Side-chain changes in a nanobody modelled against a bacterial glutaredoxin

Target, bacterial glutaredoxin: MTPPQSRGIIWHTPAGYIEEVAVGLLSAEDREYLAREFQEKLKAEVVLHFFRDGDEASEVTQQILEELEGLDPRITVRRHSFPQDEDSVKRFAIDKAPAIVVARVDRDFGIRFYGMPTGYEFSSLVEDVIDVSRGEVDLPRDVLEELQELDSDVHIQVFVTPACPYCPRAVRTAHKFAMASDRITADMVMATDFNDLSTRYGITAVPHMVVNETTNFIGTLPEQQFLAEVLKGARSEPE

Starting nanobody (VHH): EVQLVESGGGVVQPGGSLRLSCVASRITVRDHGMAWYRQTPGNQRDWLATIFQFSFTEYADSVKGRFTVSRDNAKNTVYLQMNSLRPEDTALYYCRDEDDGYWGQGTLVTVSS

Predicted complex (target, then binder):
Amino acid sequence: MTPPQSRGIIWHTPAGYIEEVAVGLLSAEDREYLAREFQEKLKAEVVLHFFRDGDEASEVTQQILEELEGLDPRITVRRHSFPQDEDSVKRFAIDKAPAIVVARVDRDFGIRFYGMPTGYEFSSLVEDVIDVSRGEVDLPRDVLEELQELDSDVHIQVFVTPACPYCPRAVRTAHKFAMASDRITADMVMATDFNDLSTRYGITAVPHMVVNETTNFIGTLPEQQFLAEVLKGARSEPE
Amino acid sequence: EVQLVESGGGVVQPGGSLRLSCVASRITVRDHGMAWYRQTPGNQRDWLATIFQFSFTEYADSVKGRFTVSRDNAKNTVYLQMNSLRPEDTALYYCRDEDDGYWGQGTLVTVSS
């Protein structure tokens, strides 16, 4: 029987049981690099609304967010208990944990992360913090114009895994769309943390996008093609 | 023309240690997921470890606790520190750029008394 993990032990992701092999999430060099990036690029304060339960995925996510919060005073983590903090859960429409909402103090752009933002997805979280802080998205003008023409609500779920190198592009595109349109909510969903949901949508390859729970597409796409698939989903939904 | 050049392989006794190096050119290892694989006598390349952007790491169960992946961004180099080596760790070890799918040519590790 392996000894259980305890508070204050060096963080690591268990895939079974462990000895003392993990080091901190960021090396000193990477911490300094990221702190300089934030110092240079951040403008407005960003609030990371973190919804957690008692499971280990929530503990890992908390450690990641505490690392980010420590890098710049314009990053604030606000913790919520899922599902017990009913007002916050309802306000942000959170339906599973762990969850992260990347927001400003008084504005929700519709950016969500569900599951541990580990592996390649940590960079998605970093880039979203920068975009939200600056209030700016790097999208082509024709894409922005089409997003402003949406006449119905759109929900984009981007199913990913930590080791998927192509997945951040899909996540970031969906999150940029959410920033550009009040009608869009966009989720990163870590498929390995939500097996029942992943099975329900038949996730066998990533990135896998689900639009309005009915329209699916898979793989990386240029932003214009990504939008075209999203618009197919919006038109196919009776809403 | 990405090139990944592994080195540091050799012959070591059971219980020993080796550090493998992977020097990259034409990519910046800070910006990529970089991984180590090995090919054992079973002929399948087995994933061992990945170091992601910002030094997040993942390990296969078979090496967790014995192997450590790390990186030196100034030298554009990824390392695999292998401790408590066993005869079954004898393999050809490869570095891979996970973002673009490039492989190195491999470095041989032999664990034998």

Residues were numbered sequentially along each chain, not by an antibody scheme. The site on the target comprised a hydrophobic patch (Leu25, Leu26, Tyr33, Leu34, Phe122), an acidic helical edge (Glu29, Asp30), and helical Tyr120 with nearby loop residues Gly119, Pro162 and Ala163. The starting binder covered the patch with CDR2, met the acidic edge with Arg30, Ser55, Arg71 and Asn73, and reached target Tyr120 with all three CDRs.

All structures and binding outcomes here were computed predictions, not experimental observations. Each mutant was made from, and compared with, the best design so far, termed the incumbent.

(1) F54R+F56W altered two CDR2 aromatics: Phe54 had lain against target Leu26, Tyr33, Leu34, Phe122 and Ser123, and Phe56 against target Leu25 and Phe122. With these changes, the binder was predicted to bind far less readily, and the starting design was kept. The mutant could not be placed reliably on the target. Burying a charge in the hydrophobic patch was a plausible cost, although the bulkier tryptophan may also have interfered.

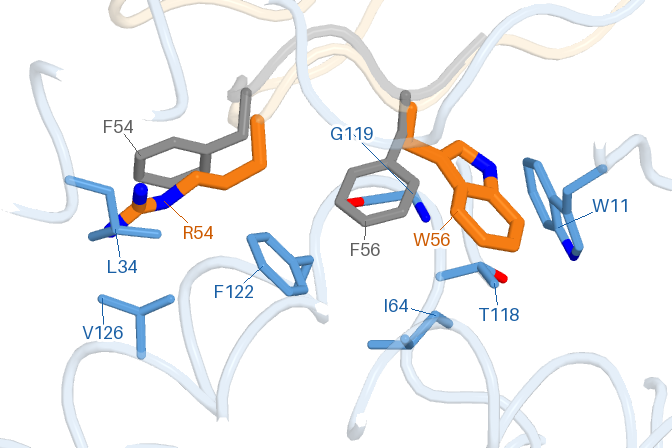
F54R+F56W laid onto the earlier pose, with old side chains gray, new ones orange and target residues, including Leu34, Ile64 and Phe122, blue. Each close-up shows one of several predicted models, with close polar atoms joined by dashes; the text follows the consensus of the predictions, so the two can differ.

(2) In F52L+E98W, binder Phe52 had contacted target Gly119, Tyr120, Pro162 and Ala163, while Glu98 in CDR3 had only grazed target Tyr120 and Pro165. As modelled, the pair appeared to leave binding about the same, and it was not adopted. In a shifted pose, Leu52 exchanged target Pro162 for Ile18, and Trp98 met target Met1, Tyr120, Ala163 and Pro165, hydrogen-bonding to the Ala163 backbone. The added indole may have offset the loss of the phenyl ring.

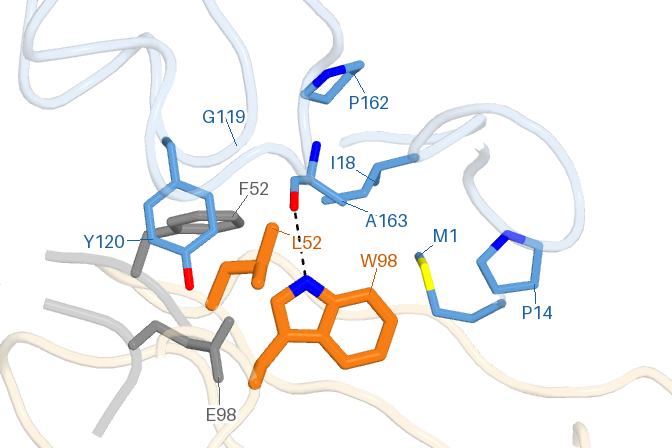
F52L+E98W beside target Met1, Ile18, Tyr120 and Ala163.

(3) F52S+S55R replaced the CDR2 ring beside target Tyr120 and Pro162, together with the serine that had hydrogen-bonded to target Asp30. The predicted outcome for target engagement was a large loss, and the incumbent stood. No dependable pose emerged. Serine probably left nonpolar surface uncovered, and arginine, despite its complementary charge, may have been too long for its place.

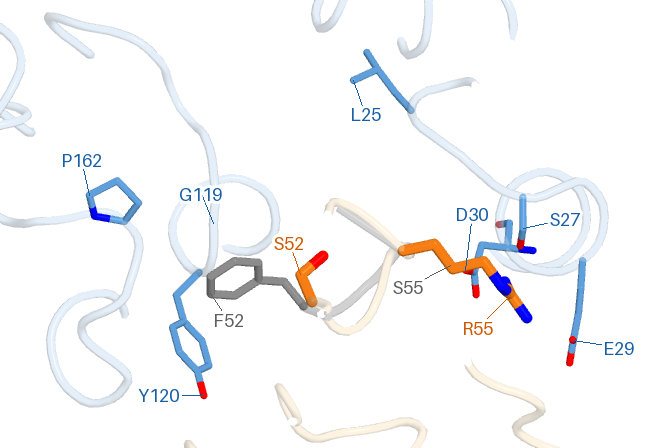
F52S+S55R laid onto the earlier pose, near target Glu29, Asp30, Tyr120 and Pro162.

(4) E98V+D99M removed two CDR3 acids: the peripheral Glu98, and Asp99, which had rested on target Tyr120 and hydrogen-bonded to it through backbone and side chain. The computed verdict was that binding worsened, so neither change was kept. The binding geometry was uncertain, but methionine could not have reproduced the carboxylate's hydrogen bond, which may have contributed.

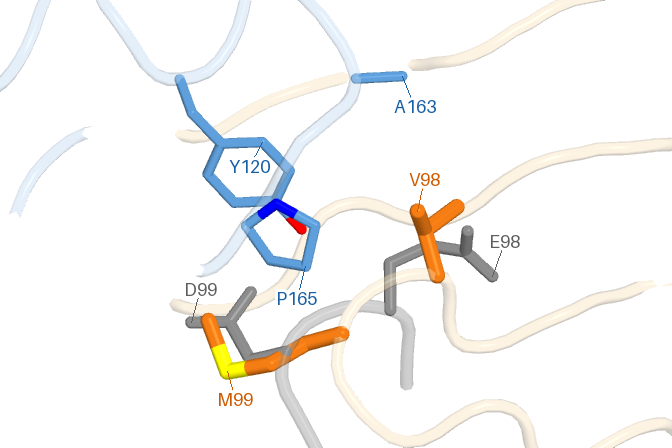
E98V+D99M with target Tyr120, Ala163 and Pro165.

(5) F54Y+F56M changed the two CDR2 rings that had covered the target's hydrophobic patch and shared its Phe122. By the model's reckoning, this mutant was a stronger binder, and it became the incumbent. Tyr54 lay against target Tyr33, Leu34, Phe122 and Ser123, while Met56 held target Phe122 and reached Ile64 in place of Leu25. Retaining a ring at 54 beside a flexible nonpolar chain at 56 probably suited the patch, although their contributions were not separated.

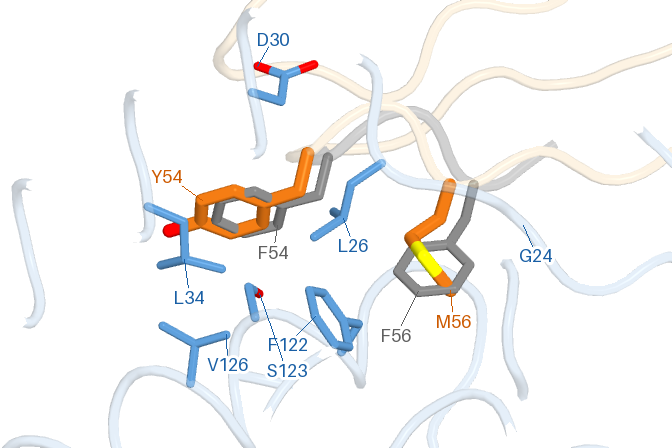
F54Y+F56M among target Leu26, Leu34, Phe122 and Ser123.

(6) Q53M+E58M replaced two polar CDR2 residues. In the incumbent, Gln53 had leaned on target Tyr120, and Glu58 had only brushed target Thr118, Gly119 and Pro162. So changed, the binder was predicted to bind more readily, and both methionines were carried forward. The pose adjusted, with Met53 still on target Tyr120 and Met58 against target Val21 and Pro162. Exchanging a loosely engaged charge for nonpolar packing was a likely benefit, though Met53 may have shared in the gain.

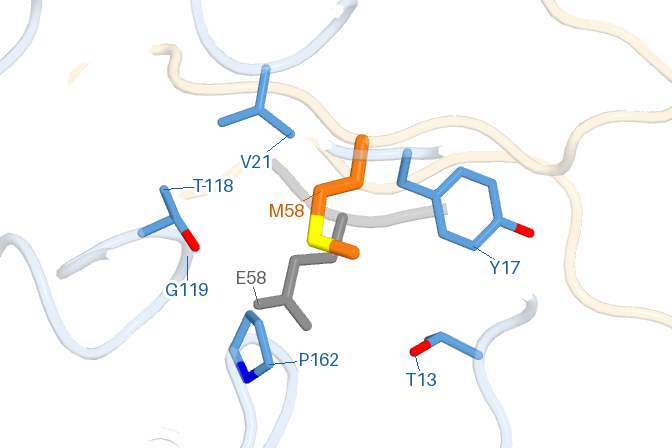
E58M near target Val21, Thr118, Gly119 and Pro162.

(7) M53V+Y54F shortened the binder residue on target Tyr120 and removed the hydroxyl from the ring on target Leu26, Tyr33, Leu34 and Phe122. In the model, this appeared to impair binding, and the incumbent was retained. Phe54 kept the same partners, but Val53 left target Tyr120 and scarcely reached Ser123. Binder Asp99 gained a backbone hydrogen bond to target Tyr166. Lost reach at 53 was the more visible explanation, though a role for the hydroxyl was not excluded.

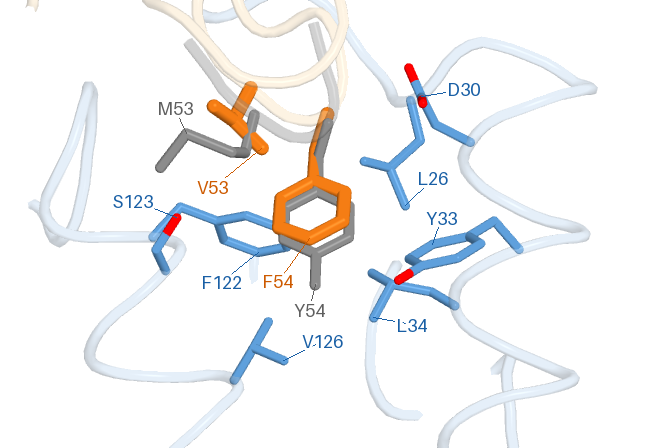
M53V+Y54F with target Leu26, Tyr33, Phe122 and Ser123.

(8) F52T+M58V put short, β-branched residues where binder Phe52 had spanned target Gly119, Tyr120, Pro162 and Ala163, and binder Met58 had bridged target Val21 and Pro162. The computed outcome for engagement was a loss, and the mutant was set aside. Thr52 reached only target Gly119 and Tyr120, and Val58 only target Pro162. The binder moved and made new contacts, including one from its Trp47 to target Ala163, but its Gly33 and Asp99 each lost a hydrogen bond to target Tyr120. The smaller side chains apparently could not support the earlier arrangement.

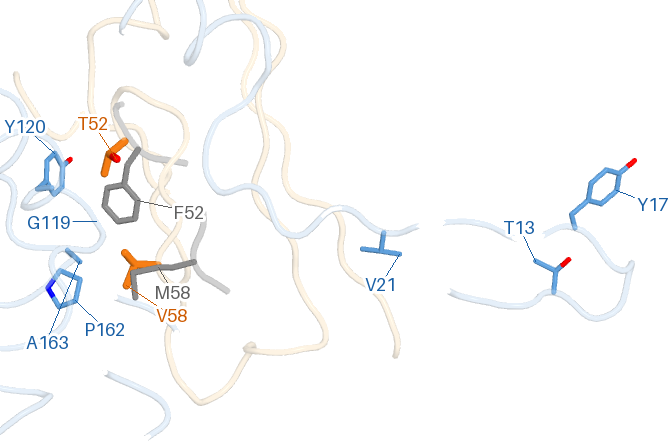
F52T+M58V beside target Val21, Tyr120, Pro162 and Ala163.

(9) G33A+G101K added side chains at Gly33 in CDR1, whose backbone had hydrogen-bonded to target Tyr120, and at Gly101 in CDR3, which had no lasting target contact. The modelled verdict was much worse binding, and the incumbent stayed. In an altered pose, Ala33 touched target Tyr120 without the hydrogen bond, and Lys101 skimmed target Tyr166. Even a methyl group may have crowded the tyrosine, or either loop may have needed glycine's backbone freedom.

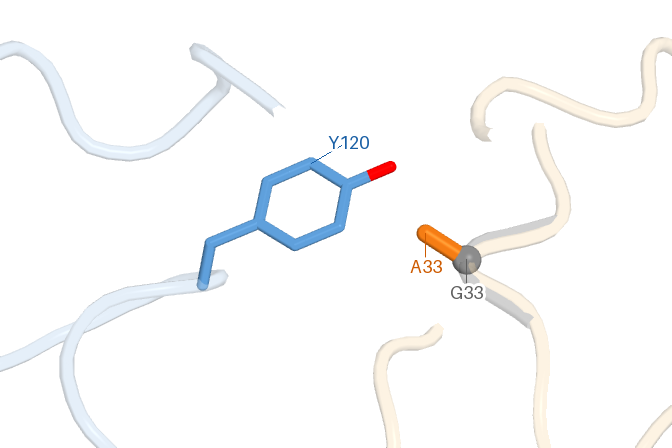
G33A beside target Tyr120, with the old binder laid onto the new pose.

(10) F52I+Y59F changed the CDR2 ring on target Gly119, Tyr120, Pro162 and Ala163, along with a tyrosine that had no persistent target partner. The model rated this mutant a far weaker binder than the incumbent, and it was dropped. Ile52 lost target Pro162 and Ala163, while a shift in pose brought Phe59 against target Ile10 and Tyr17, with a main-chain hydrogen bond to Gly16. Binder Gly33, Tyr54 and Met56 lost their links to target Tyr120, Tyr33 and Ile64, respectively. The new contacts seemingly did not repay this disruption.

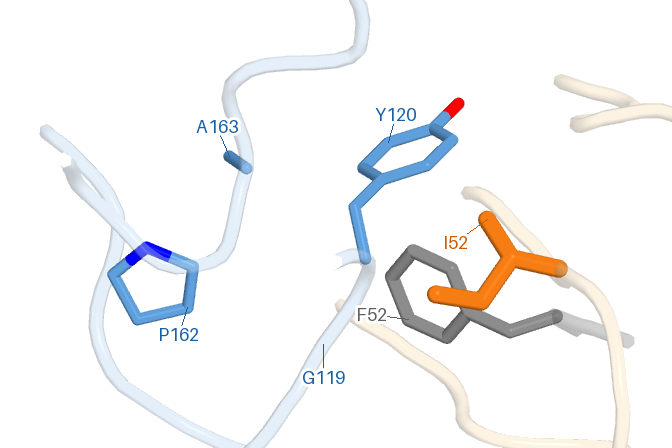
F52I with target Gly119, Tyr120, Pro162 and Ala163.

(11) G33Y+G101T replaced the binder glycine bonded to target Tyr120 and the noncontacting CDR3 glycine. The resulting binder was expected to bind far less readily and was not kept. The model settled on no trustworthy pose. A ring at 33 could have blocked the backbone's approach to the target, though threonine might also have distorted CDR3.

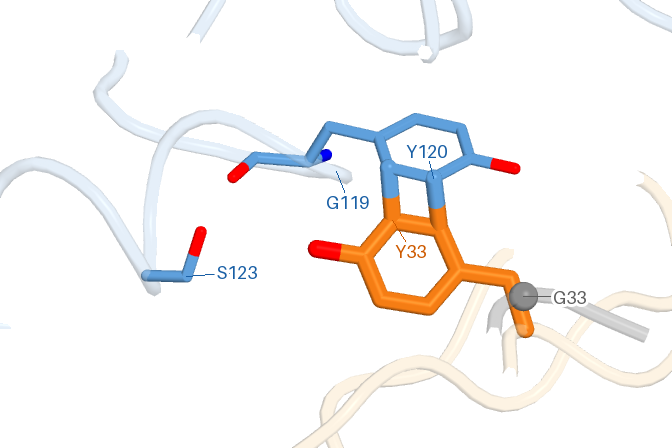
G33Y near target Gly119, Tyr120 and Ser123.

(12) In S55T+E98V, binder Ser55 had hydrogen-bonded to target Asp30, and binder Glu98 had lightly touched target Tyr120 and Pro165. As modelled, the pair appeared to impair binding severely, leaving the incumbent in place. Thr55 kept its bond to target Asp30, added a backbone bond to it and contacted target Ser27, while Val98 met target Tyr120. The pose changed, and binder Tyr54 lost target Tyr33. These contacts did not account for so large a decline.

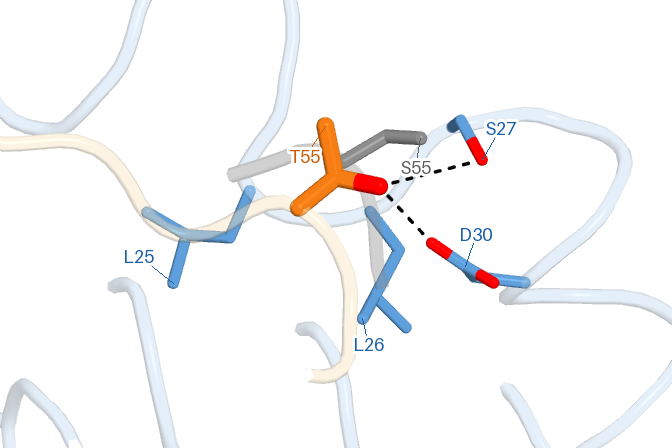
S55T beside target Leu25, Leu26, Ser27 and Asp30.

(13) R96K+D99S altered CDR3, where Arg96 had made marginal contact with target Pro3 and Asp99 had held target Tyr120 by packing and hydrogen bonds. The predicted outcome for engagement was a large loss, and both changes were discarded. In the displaced binder, Lys96 had no stable partner, Ser99 only grazed target Tyr120, Pro165 and Tyr166, and Gly33 lost its hydrogen bond. Loss of the polar network around target Tyr120 was the likely cause.

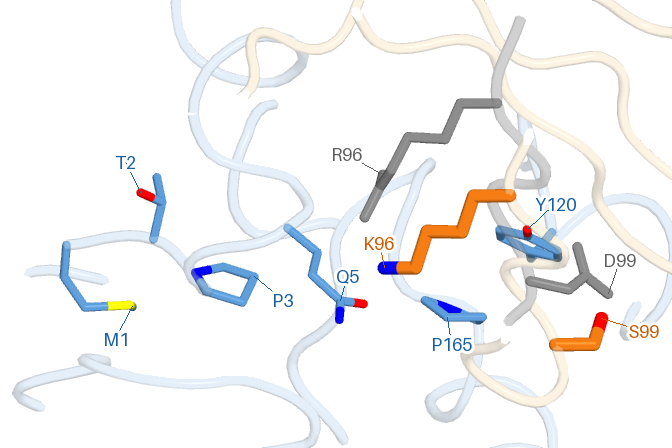
R96K+D99S with target Pro3, Tyr120 and Pro165.

(14) G33Y+G101N put tyrosine at the CDR1 position bonded to target Tyr120 and asparagine at the unengaged CDR3 glycine. The computed verdict was that binding worsened greatly, and the incumbent remained. No reliable complex was obtained. Crowding at 33 would fit this result and mutants 9 and 11, but each also replaced binder Gly101.

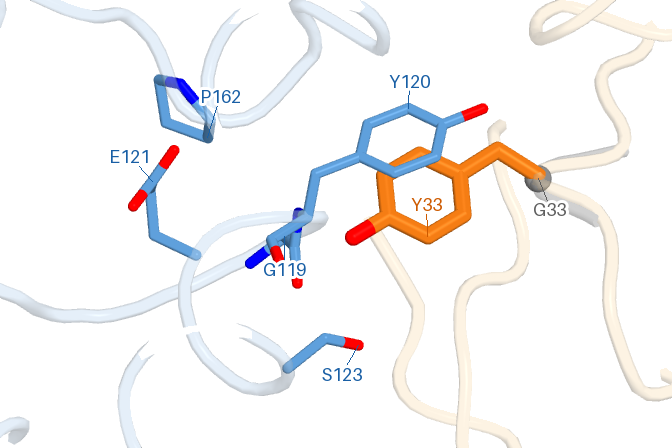
G33Y laid onto the earlier pose, near target Gly119, Tyr120, Glu121 and Ser123.

(15) R30S+Y59E removed the CDR1 arginine that had formed salt bridges with target Glu29 and Asp30, and made noncontacting binder Tyr59 acidic. By the model's reckoning, the mutant was a weaker binder, and it was not adopted. Neither new residue engaged the target steadily. The pose moved, and binder Phe52 lost target Pro162 and Ala163, although binder Tyr54, Ser55 and Asp99 gained contacts. Lost charge pairing at the acidic edge probably contributed.

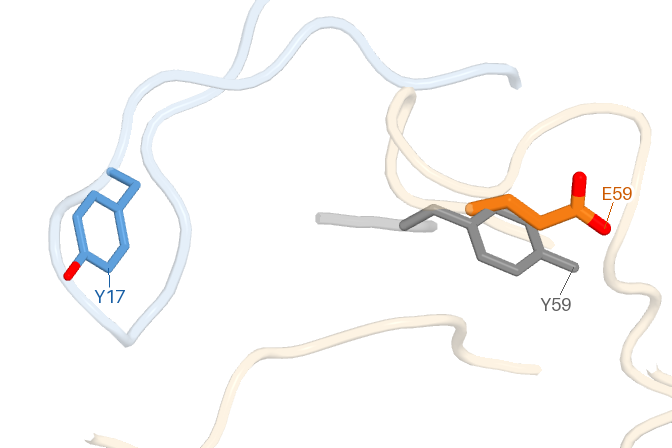
Y59E beside target Tyr17.

The best design overall was mutant 6, carrying Q53M+F54Y+F56M+E58M: EVQLVESGGGVVQPGGSLRLSCVASRITVRDHGMAWYRQTPGNQRDWLATIFMYSMTMYADSVKGRFTVSRDNAKNTVYLQMNSLRPEDTALYYCRDEDDGYWGQGTLVTVSS

It was predicted to bind far better than the starting nanobody, with moderate confidence in the modelled interface.

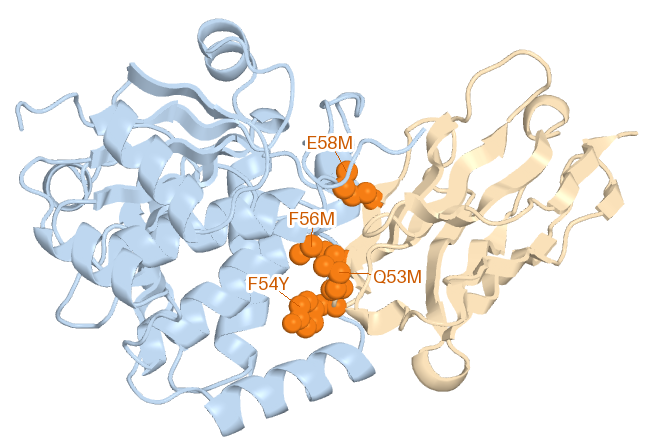
The whole final complex, with the target pale blue, the binder pale orange and the Q53M+F54Y+F56M+E58M side chains as orange spheres.

Because changes came in pairs, preferences at single positions remained inferences. The predictions favored a largely nonpolar CDR2: Phe52 across target Tyr120, Pro162 and Ala163, Tyr54 on the hydrophobic patch, and long, flexible methionines at 53, 56 and 58, reaching target Tyr120, Phe122 and Val21, respectively. They also favored keeping binder Gly33 and Asp99 hydrogen-bonded to target Tyr120, and binder Arg30, Ser55, Arg71 and Asn73 as positive or polar partners for the acidic edge. They disfavored mutants with arginine at 54 or 55, small or β-branched replacements at 52, 53, 55 or 58, valine at 98, side chains at both 33 and 101, or loss of Arg30 or Asp99, even when new contacts formed elsewhere.